# Fitting an antibody to a streptococcal acyl carrier protein

A surface of mixed charge is a difficult partner. Acidic and basic side chains lie close together among nonpolar patches, and any polar group that a binder buries needs something to replace the water it loses. The site here, formed by helices and loops of the acyl carrier protein from Streptococcus, poses this problem to an antibody Fv. All structures and binding effects described below are computed, not measured.

Target sequence: MTKDEIYARIQKILVEQKGEDFLISPDLSLNDQIAEDSVEVMEFVISLEDEFGMDISDHDIENLTTLSDIVSYIQNKNVR

Starting antibody: VH: QITLKESGPTLVKPTQTLTLTCTVSGFSLTEFNVHWIRQPPGKALEWLGVIDDDGQLAYNAAFMSRLTITKDNSKNQVVLTMNNMDPVDTATYYCARHDVYVLAFDYWGQGTLVTVSS VL: DIQMTQSPSSLSASVGDRVTITCKASQDIGRLLAWYQQKPGKAPKLLIYDASTRDTGVPDRFSGSGYGTDFTFTISSLQPEDIATYFCQQILETPHTFGQGTKLEIK

Antibody residues are marked HC (heavy chain) or LC (light chain) and numbered sequentially along each chain; unmarked residues belong to the target. Each variant is built on, and compared with, the best design so far, called the incumbent.

## 1. HC Y101->L

HC Y101, in CDR-H3, rests against the target's Y7 and P26. With leucine there, the antibody is predicted to bind worse, so the start remains the incumbent. Leucine touches S25 and P26 but loses Y7, and the hydrogen bonds around D4 rearrange. The smaller side chain probably fails to make up for the ring's packing.

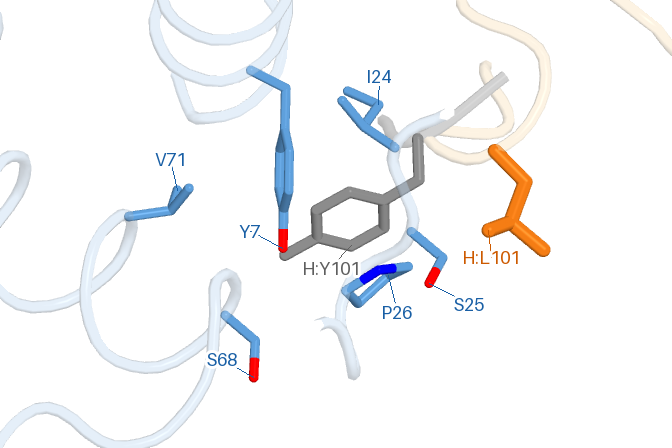
HC Y101->L near Y7, S25 and P26, with the old side chain gray, the new one orange and target residues blue. Only one of the repeated predictions is pictured each time, with dashes for its possible hydrogen bonds; the discussion ignores those that don't recur across predictions.

## 2. LC T94->E

In CDR-L3, LC T94 lies against E5 and hydrogen-bonds to it through both backbone and side chain. Glutamate brings a predicted loss and is set aside. It trades those contacts for packing and a hydrogen bond with T2, while its negative charge sits near D4 and E5, which probably repel it.

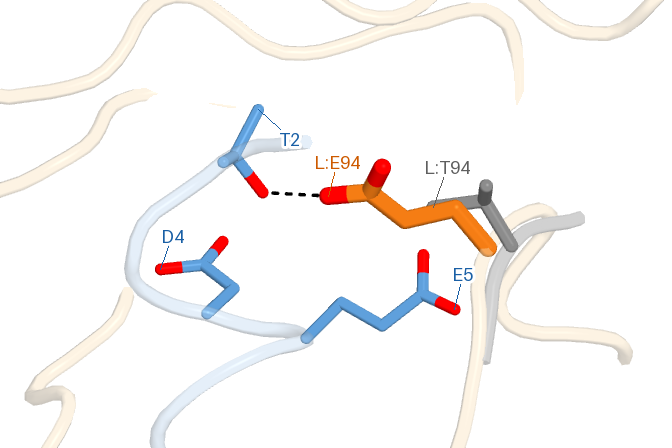
LC T94->E beside T2, D4 and E5.

## 3. LC R31->K

LC R31, in CDR-L1, touches Q11 and V15 and hydrogen-bonds to the backbone of E20 and F22. Lysine leaves predicted binding about the same, and arginine stays. Only the V15 contact survives, which suggests that the backbone bonds are dispensable when a flexible, positive side chain remains.

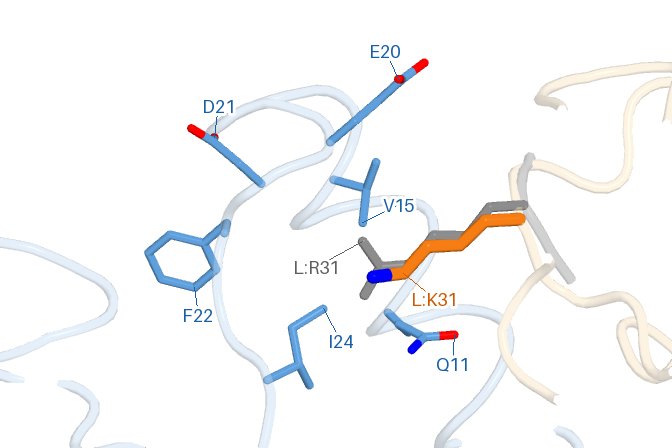
LC R31->K with Q11, V15, E20 and F22.

## 4. HC Q56->S

HC Q56, in CDR-H2, only grazes T2 and Q75. The serine variant is expected to bind about as well and does not displace the incumbent. Serine forms a hydrogen bond to Q75, but this may be worth little more than the bonds to water that it replaces.

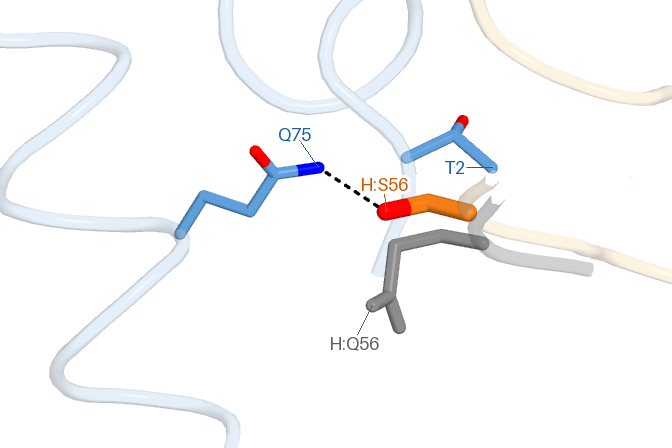
HC Q56->S next to T2 and Q75.

## 5. LC T94->V

Valine copies the branched shape of LC T94 without the hydroxyl that bonds to E5. The model sees no clear change, so threonine is retained. Valine still rests on E5, although the hydrogen bonds are gone, and HC Y101 picks up contact with S68. Compact shape seems to matter more here than hydrogen bonding.

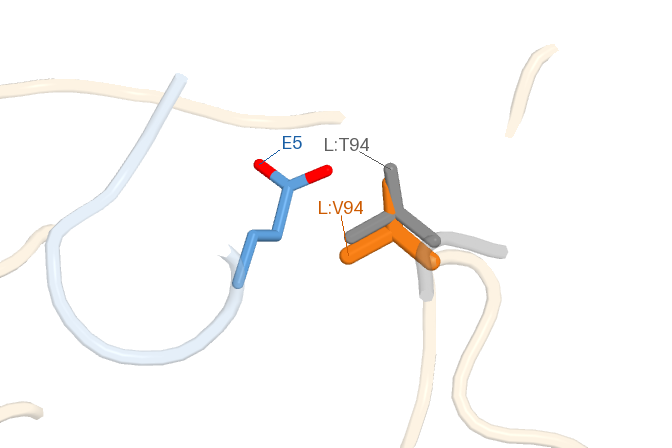
LC T94->V beside E5.

## 6. HC Y101->R

Arginine replaces the HC tyrosine that lies against Y7 and P26. This variant is expected to be a stronger binder and becomes the incumbent. Arginine contacts S25 and P26, while D4 takes hydrogen bonds from HC H35 and HC H98 instead of LC H96. Leucine produces much the same contacts with a predicted loss, so they cannot explain the difference. Positive charge may suit the neighborhood of the acidic D27, though no salt bridge appears.

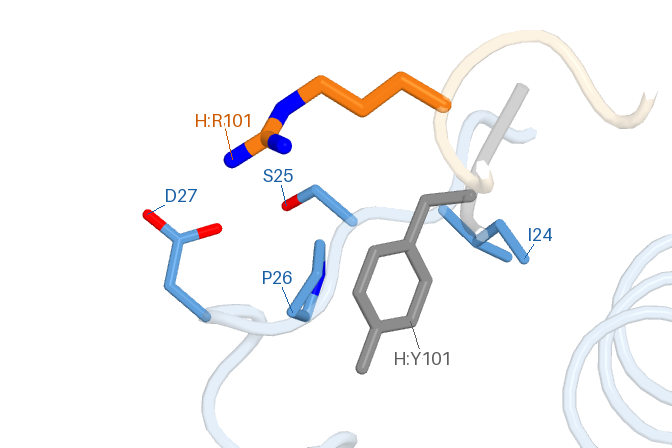
HC Y101->R near S25, P26 and D27, with the old binder laid onto the new pose.

## 7. LC I91->S

LC I91, in CDR-L3, makes only glancing contact with A8. Serine is neutral in the prediction and is not carried forward. It too just brushes A8, while LC R31 gains contact with E20. Tolerance of such different side chains suggests that this position contributes little to the interface.

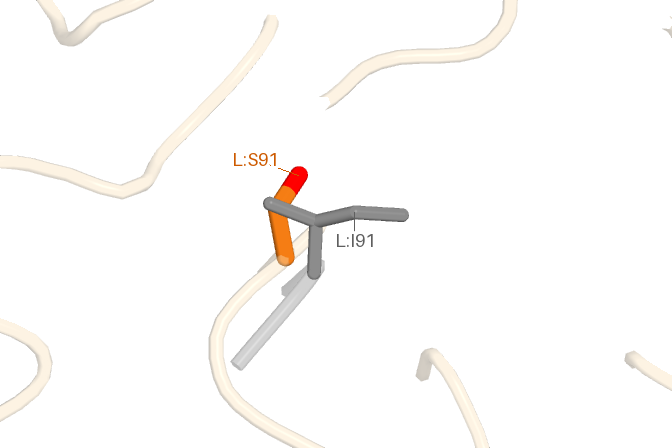
LC I91->S, with no target residue close enough to be drawn.

## 8. LC L32->I + LC L92->M

In the incumbent, LC L32 of CDR-L1 touches A8, and LC L92 of CDR-L3 touches R9. Together these mutations make binding less likely, by the model, and both leucines stay. Isoleucine reaches A8 and Q11, and methionine spreads over A8, R9 and K12, but the salt bridge from LC E93 to R9 disappears. That loss may outweigh the wider packing, though neither mutation can be blamed separately.

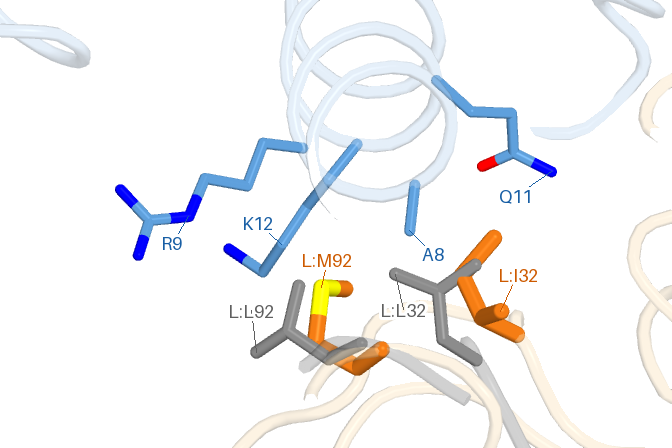
LC L32->I + LC L92->M with A8, R9, Q11 and K12.

## 9. HC D53->S + LC R31->Y

HC D53, in CDR-H2, forms a salt bridge with K3, while LC R31 contacts V15 and the backbone of E20 and F22. The pair is predicted to bind worse and is dropped. Serine scarcely reaches K3. Tyrosine lies against V15 and E20 and hydrogen-bonds to the latter, without arginine's backbone bonds. Each mutation removes a charge that complements the nearby target, so either or both could be responsible.

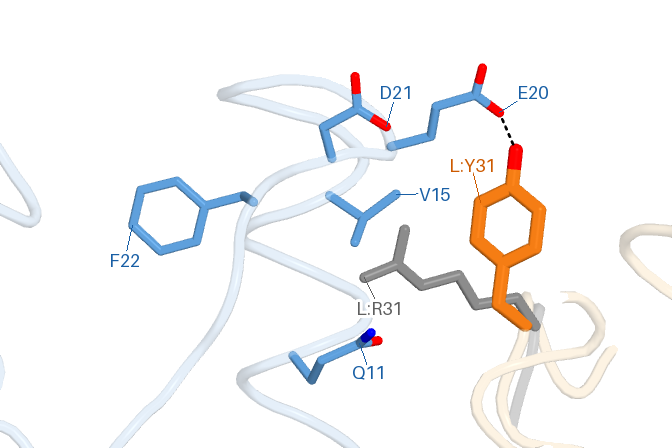
LC R31->Y among Q11, V15, E20 and F22.

## 10. LC T94->Y

This mutation puts an aromatic ring where LC T94 touches and hydrogen-bonds to E5. The predicted loss is large, and the incumbent stands. Tyrosine bonds to T2 and D4 and contacts T2 and E5, but the hydrogen bonds to E5 vanish, as does the salt bridge between LC E93 and R9. Since valine gives up the E5 bonds without a clear penalty, bulk that disturbs the neighbors is the likelier cause.

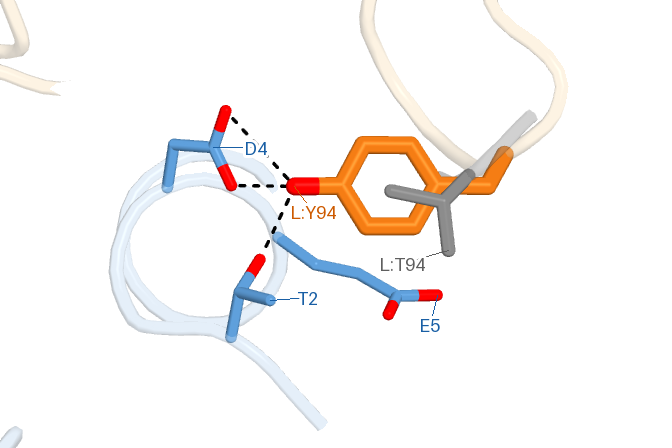
LC T94->Y with T2, D4 and E5.

## 11. HC D53->Y + HC H98->N

HC D53 pairs with K3, and HC H98, in CDR-H3, touches and hydrogen-bonds to D4. The double variant is expected to be a weaker binder and is not kept. Tyrosine hardly meets K3, and asparagine keeps a bond to D4 but not the packing. HC H35 also loses its bond to D4. Both variants that remove HC D53 fare worse, hinting that its salt bridge matters, but neither tests it alone.

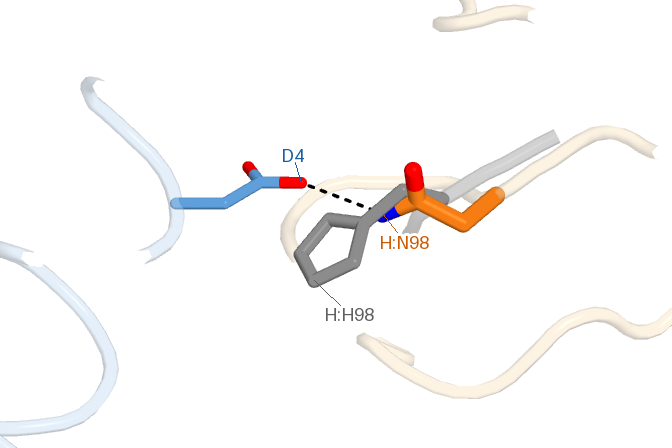
HC H98->N beside D4.

## 12. LC L92->Y

Tyrosine takes the place of LC L92, which leans on R9. By the model, the antibody is now less likely to bind, so leucine remains. The ring reaches K12 as well as R9, but HC L103 loses contact with A8. A bulkier residue here may shift how the helix sits against the heavy chain.

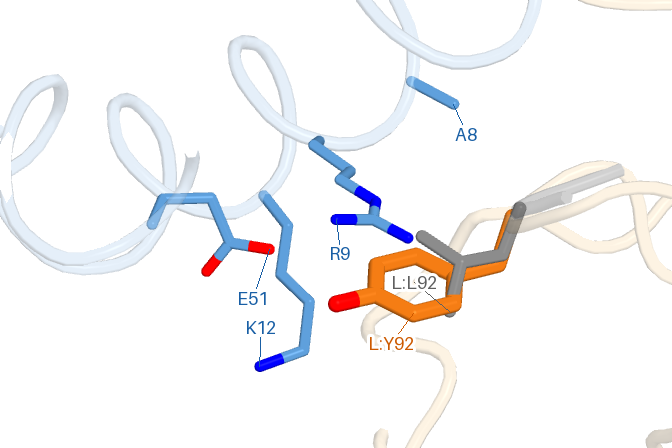
LC L92->Y near A8, R9 and K12.

## 13. LC R31->W

Tryptophan replaces the LC arginine that touches V15 and bonds to the backbone of E20 and F22. The result is a predicted loss, leaving the incumbent in place. Tryptophan covers V15 and E20 without those bonds. Lysine also lacks them yet is tolerated, so the likelier cost is lost positive charge beside the acidic loop, or the ring's rigid bulk. The tyrosine-bearing variant 9 fits either reading.

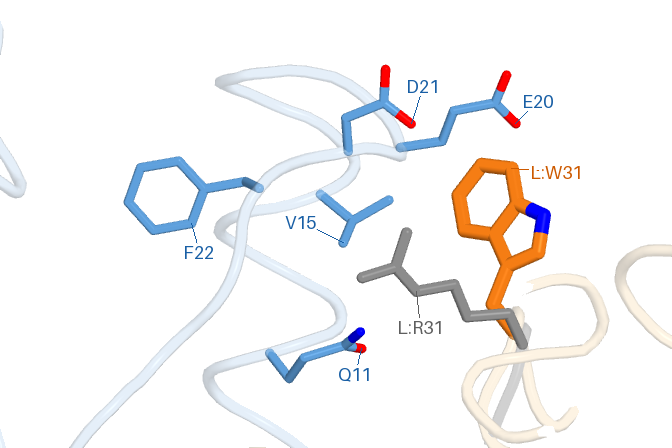
LC R31->W with V15, E20, D21 and F22.

## 14. HC L103->K

HC L103, in CDR-H3, nestles among Y7, A8, Q11 and I24. With lysine, the antibody is predicted to bind far worse, and the mutation is discarded. The model cannot place this variant reliably on the target, so there are no new contacts to interpret. A plausible cause is the cost of burying a charge in a largely nonpolar patch.

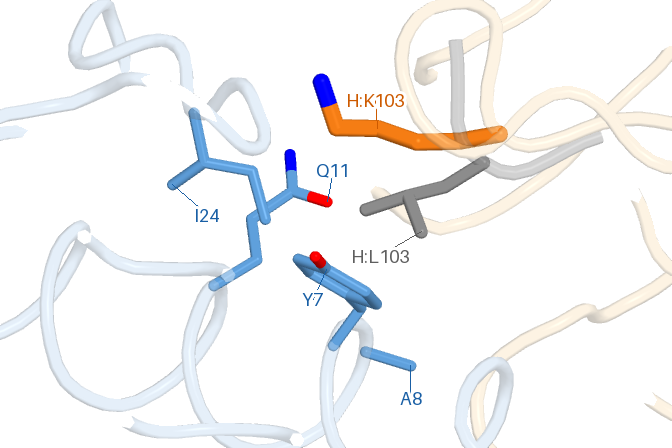
HC L103->K with Y7, A8, Q11 and I24.

## 15. HC R101->E

Glutamate reverses the charge of HC R101, which lies along S25 and P26. A weaker binder is expected, so arginine is kept. Glutamate touches the same residues, and the contacts therefore offer no explanation. Electrostatics could, since arginine outranks tyrosine, leucine and glutamate at this position near D27.

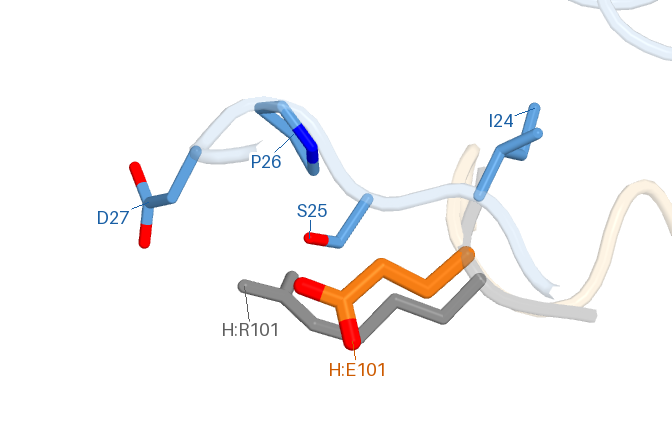
HC R101->E near S25, P26 and D27.

## 16. HC Q56->V

In the incumbent, HC Q56 rests against Q75. Valine gives a predicted gain and joins HC R101 in the new incumbent. It contacts both T2 and Q75, and HC V50 and HC D52 also close in on T2, although HC N33, HC H35 and HC H98 lose their hydrogen bonds to D4. Serine makes no clear difference here in the starting design, so nonpolar packing is a likelier benefit than simply shortening the side chain.

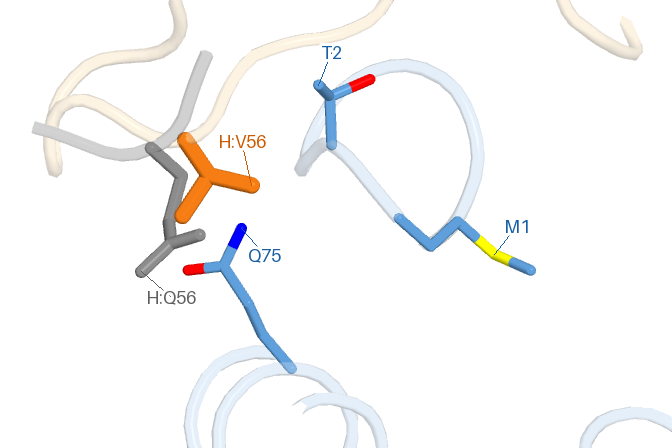
HC Q56->V with M1, T2 and Q75.

## 17. HC H98->F + LC T53->R

HC H98 now touches D4 without a hydrogen bond, and LC T53, in CDR-L2, has no consistent contact with the target. The variant is predicted to bind better, and both mutations are carried forward. Phenylalanine stays against D4, which regains bonds from HC N33 and HC H35 while losing that from LC H96. Arginine reaches L23 and hydrogen-bonds to the backbone of D21. The benefit may come from this new edge of the interface, from the rearrangement around D4, or from both.

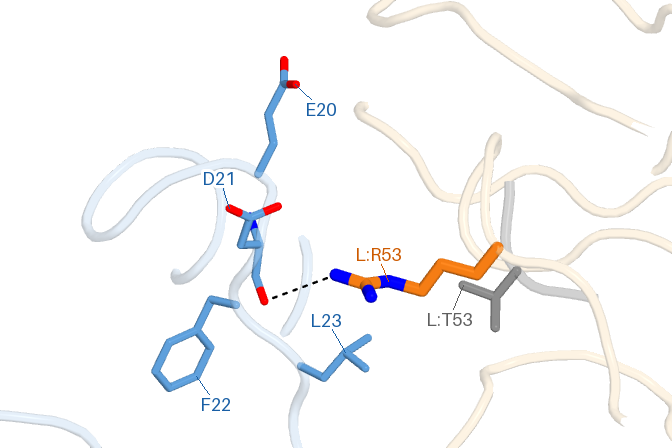
LC T53->R beside E20, D21, F22 and L23.

## The resulting antibody

The best design overall carries HC Q56->V + HC H98->F + HC Y101->R + LC T53->R. It is predicted to bind far better than the start, and its interface is modelled with confidence.

Final antibody: VH: QITLKESGPTLVKPTQTLTLTCTVSGFSLTEFNVHWIRQPPGKALEWLGVIDDDGVLAYNAAFMSRLTITKDNSKNQVVLTMNNMDPVDTATYYCARFDVRVLAFDYWGQGTLVTVSS VL: DIQMTQSPSSLSASVGDRVTITCKASQDIGRLLAWYQQKPGKAPKLLIYDASRRDTGVPDRFSGSGYGTDFTFTISSLQPEDIATYFCQQILETPHTFGQGTKLEIK

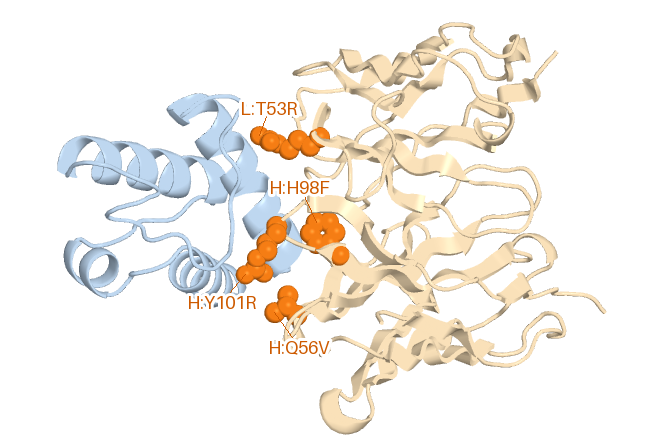
The final complex, with the target pale blue, the binder pale orange and side chains that differ from the start as orange spheres.

## What this target wants from a binder

The predictions favor a nonpolar center bordered by matched charges. At the center, leucine at HC 103 fills the patch formed by Y7, A8, Q11 and I24. Toward the target's N-terminus, valine suits HC 56, HC D53 and HC D54 pair with K3, and HC N33 and HC H35 supply hydrogen bonds to D4.

Along the loop from E20 to D27, the model prefers long, positive side chains: arginine at HC 101, and arginine or lysine at LC 31. Arginine at LC 53 fits this pattern, although it is supported only together with phenylalanine at HC 98. Against the helix, the predictions favor a compact threonine or valine at LC 94, and keeping the leucines at LC 32 and LC 92 along with the salt bridge from LC E93 to R9.

The largest predicted losses come from lysine at HC 103 and tyrosine at LC 94. The model also disfavors glutamate at LC 94 or HC 101, leucine at HC 101, and large rings at LC 31 or LC 92. Extra contacts alone are a poor guide, because a side chain that touches more of the target can cost its neighbors their own interactions.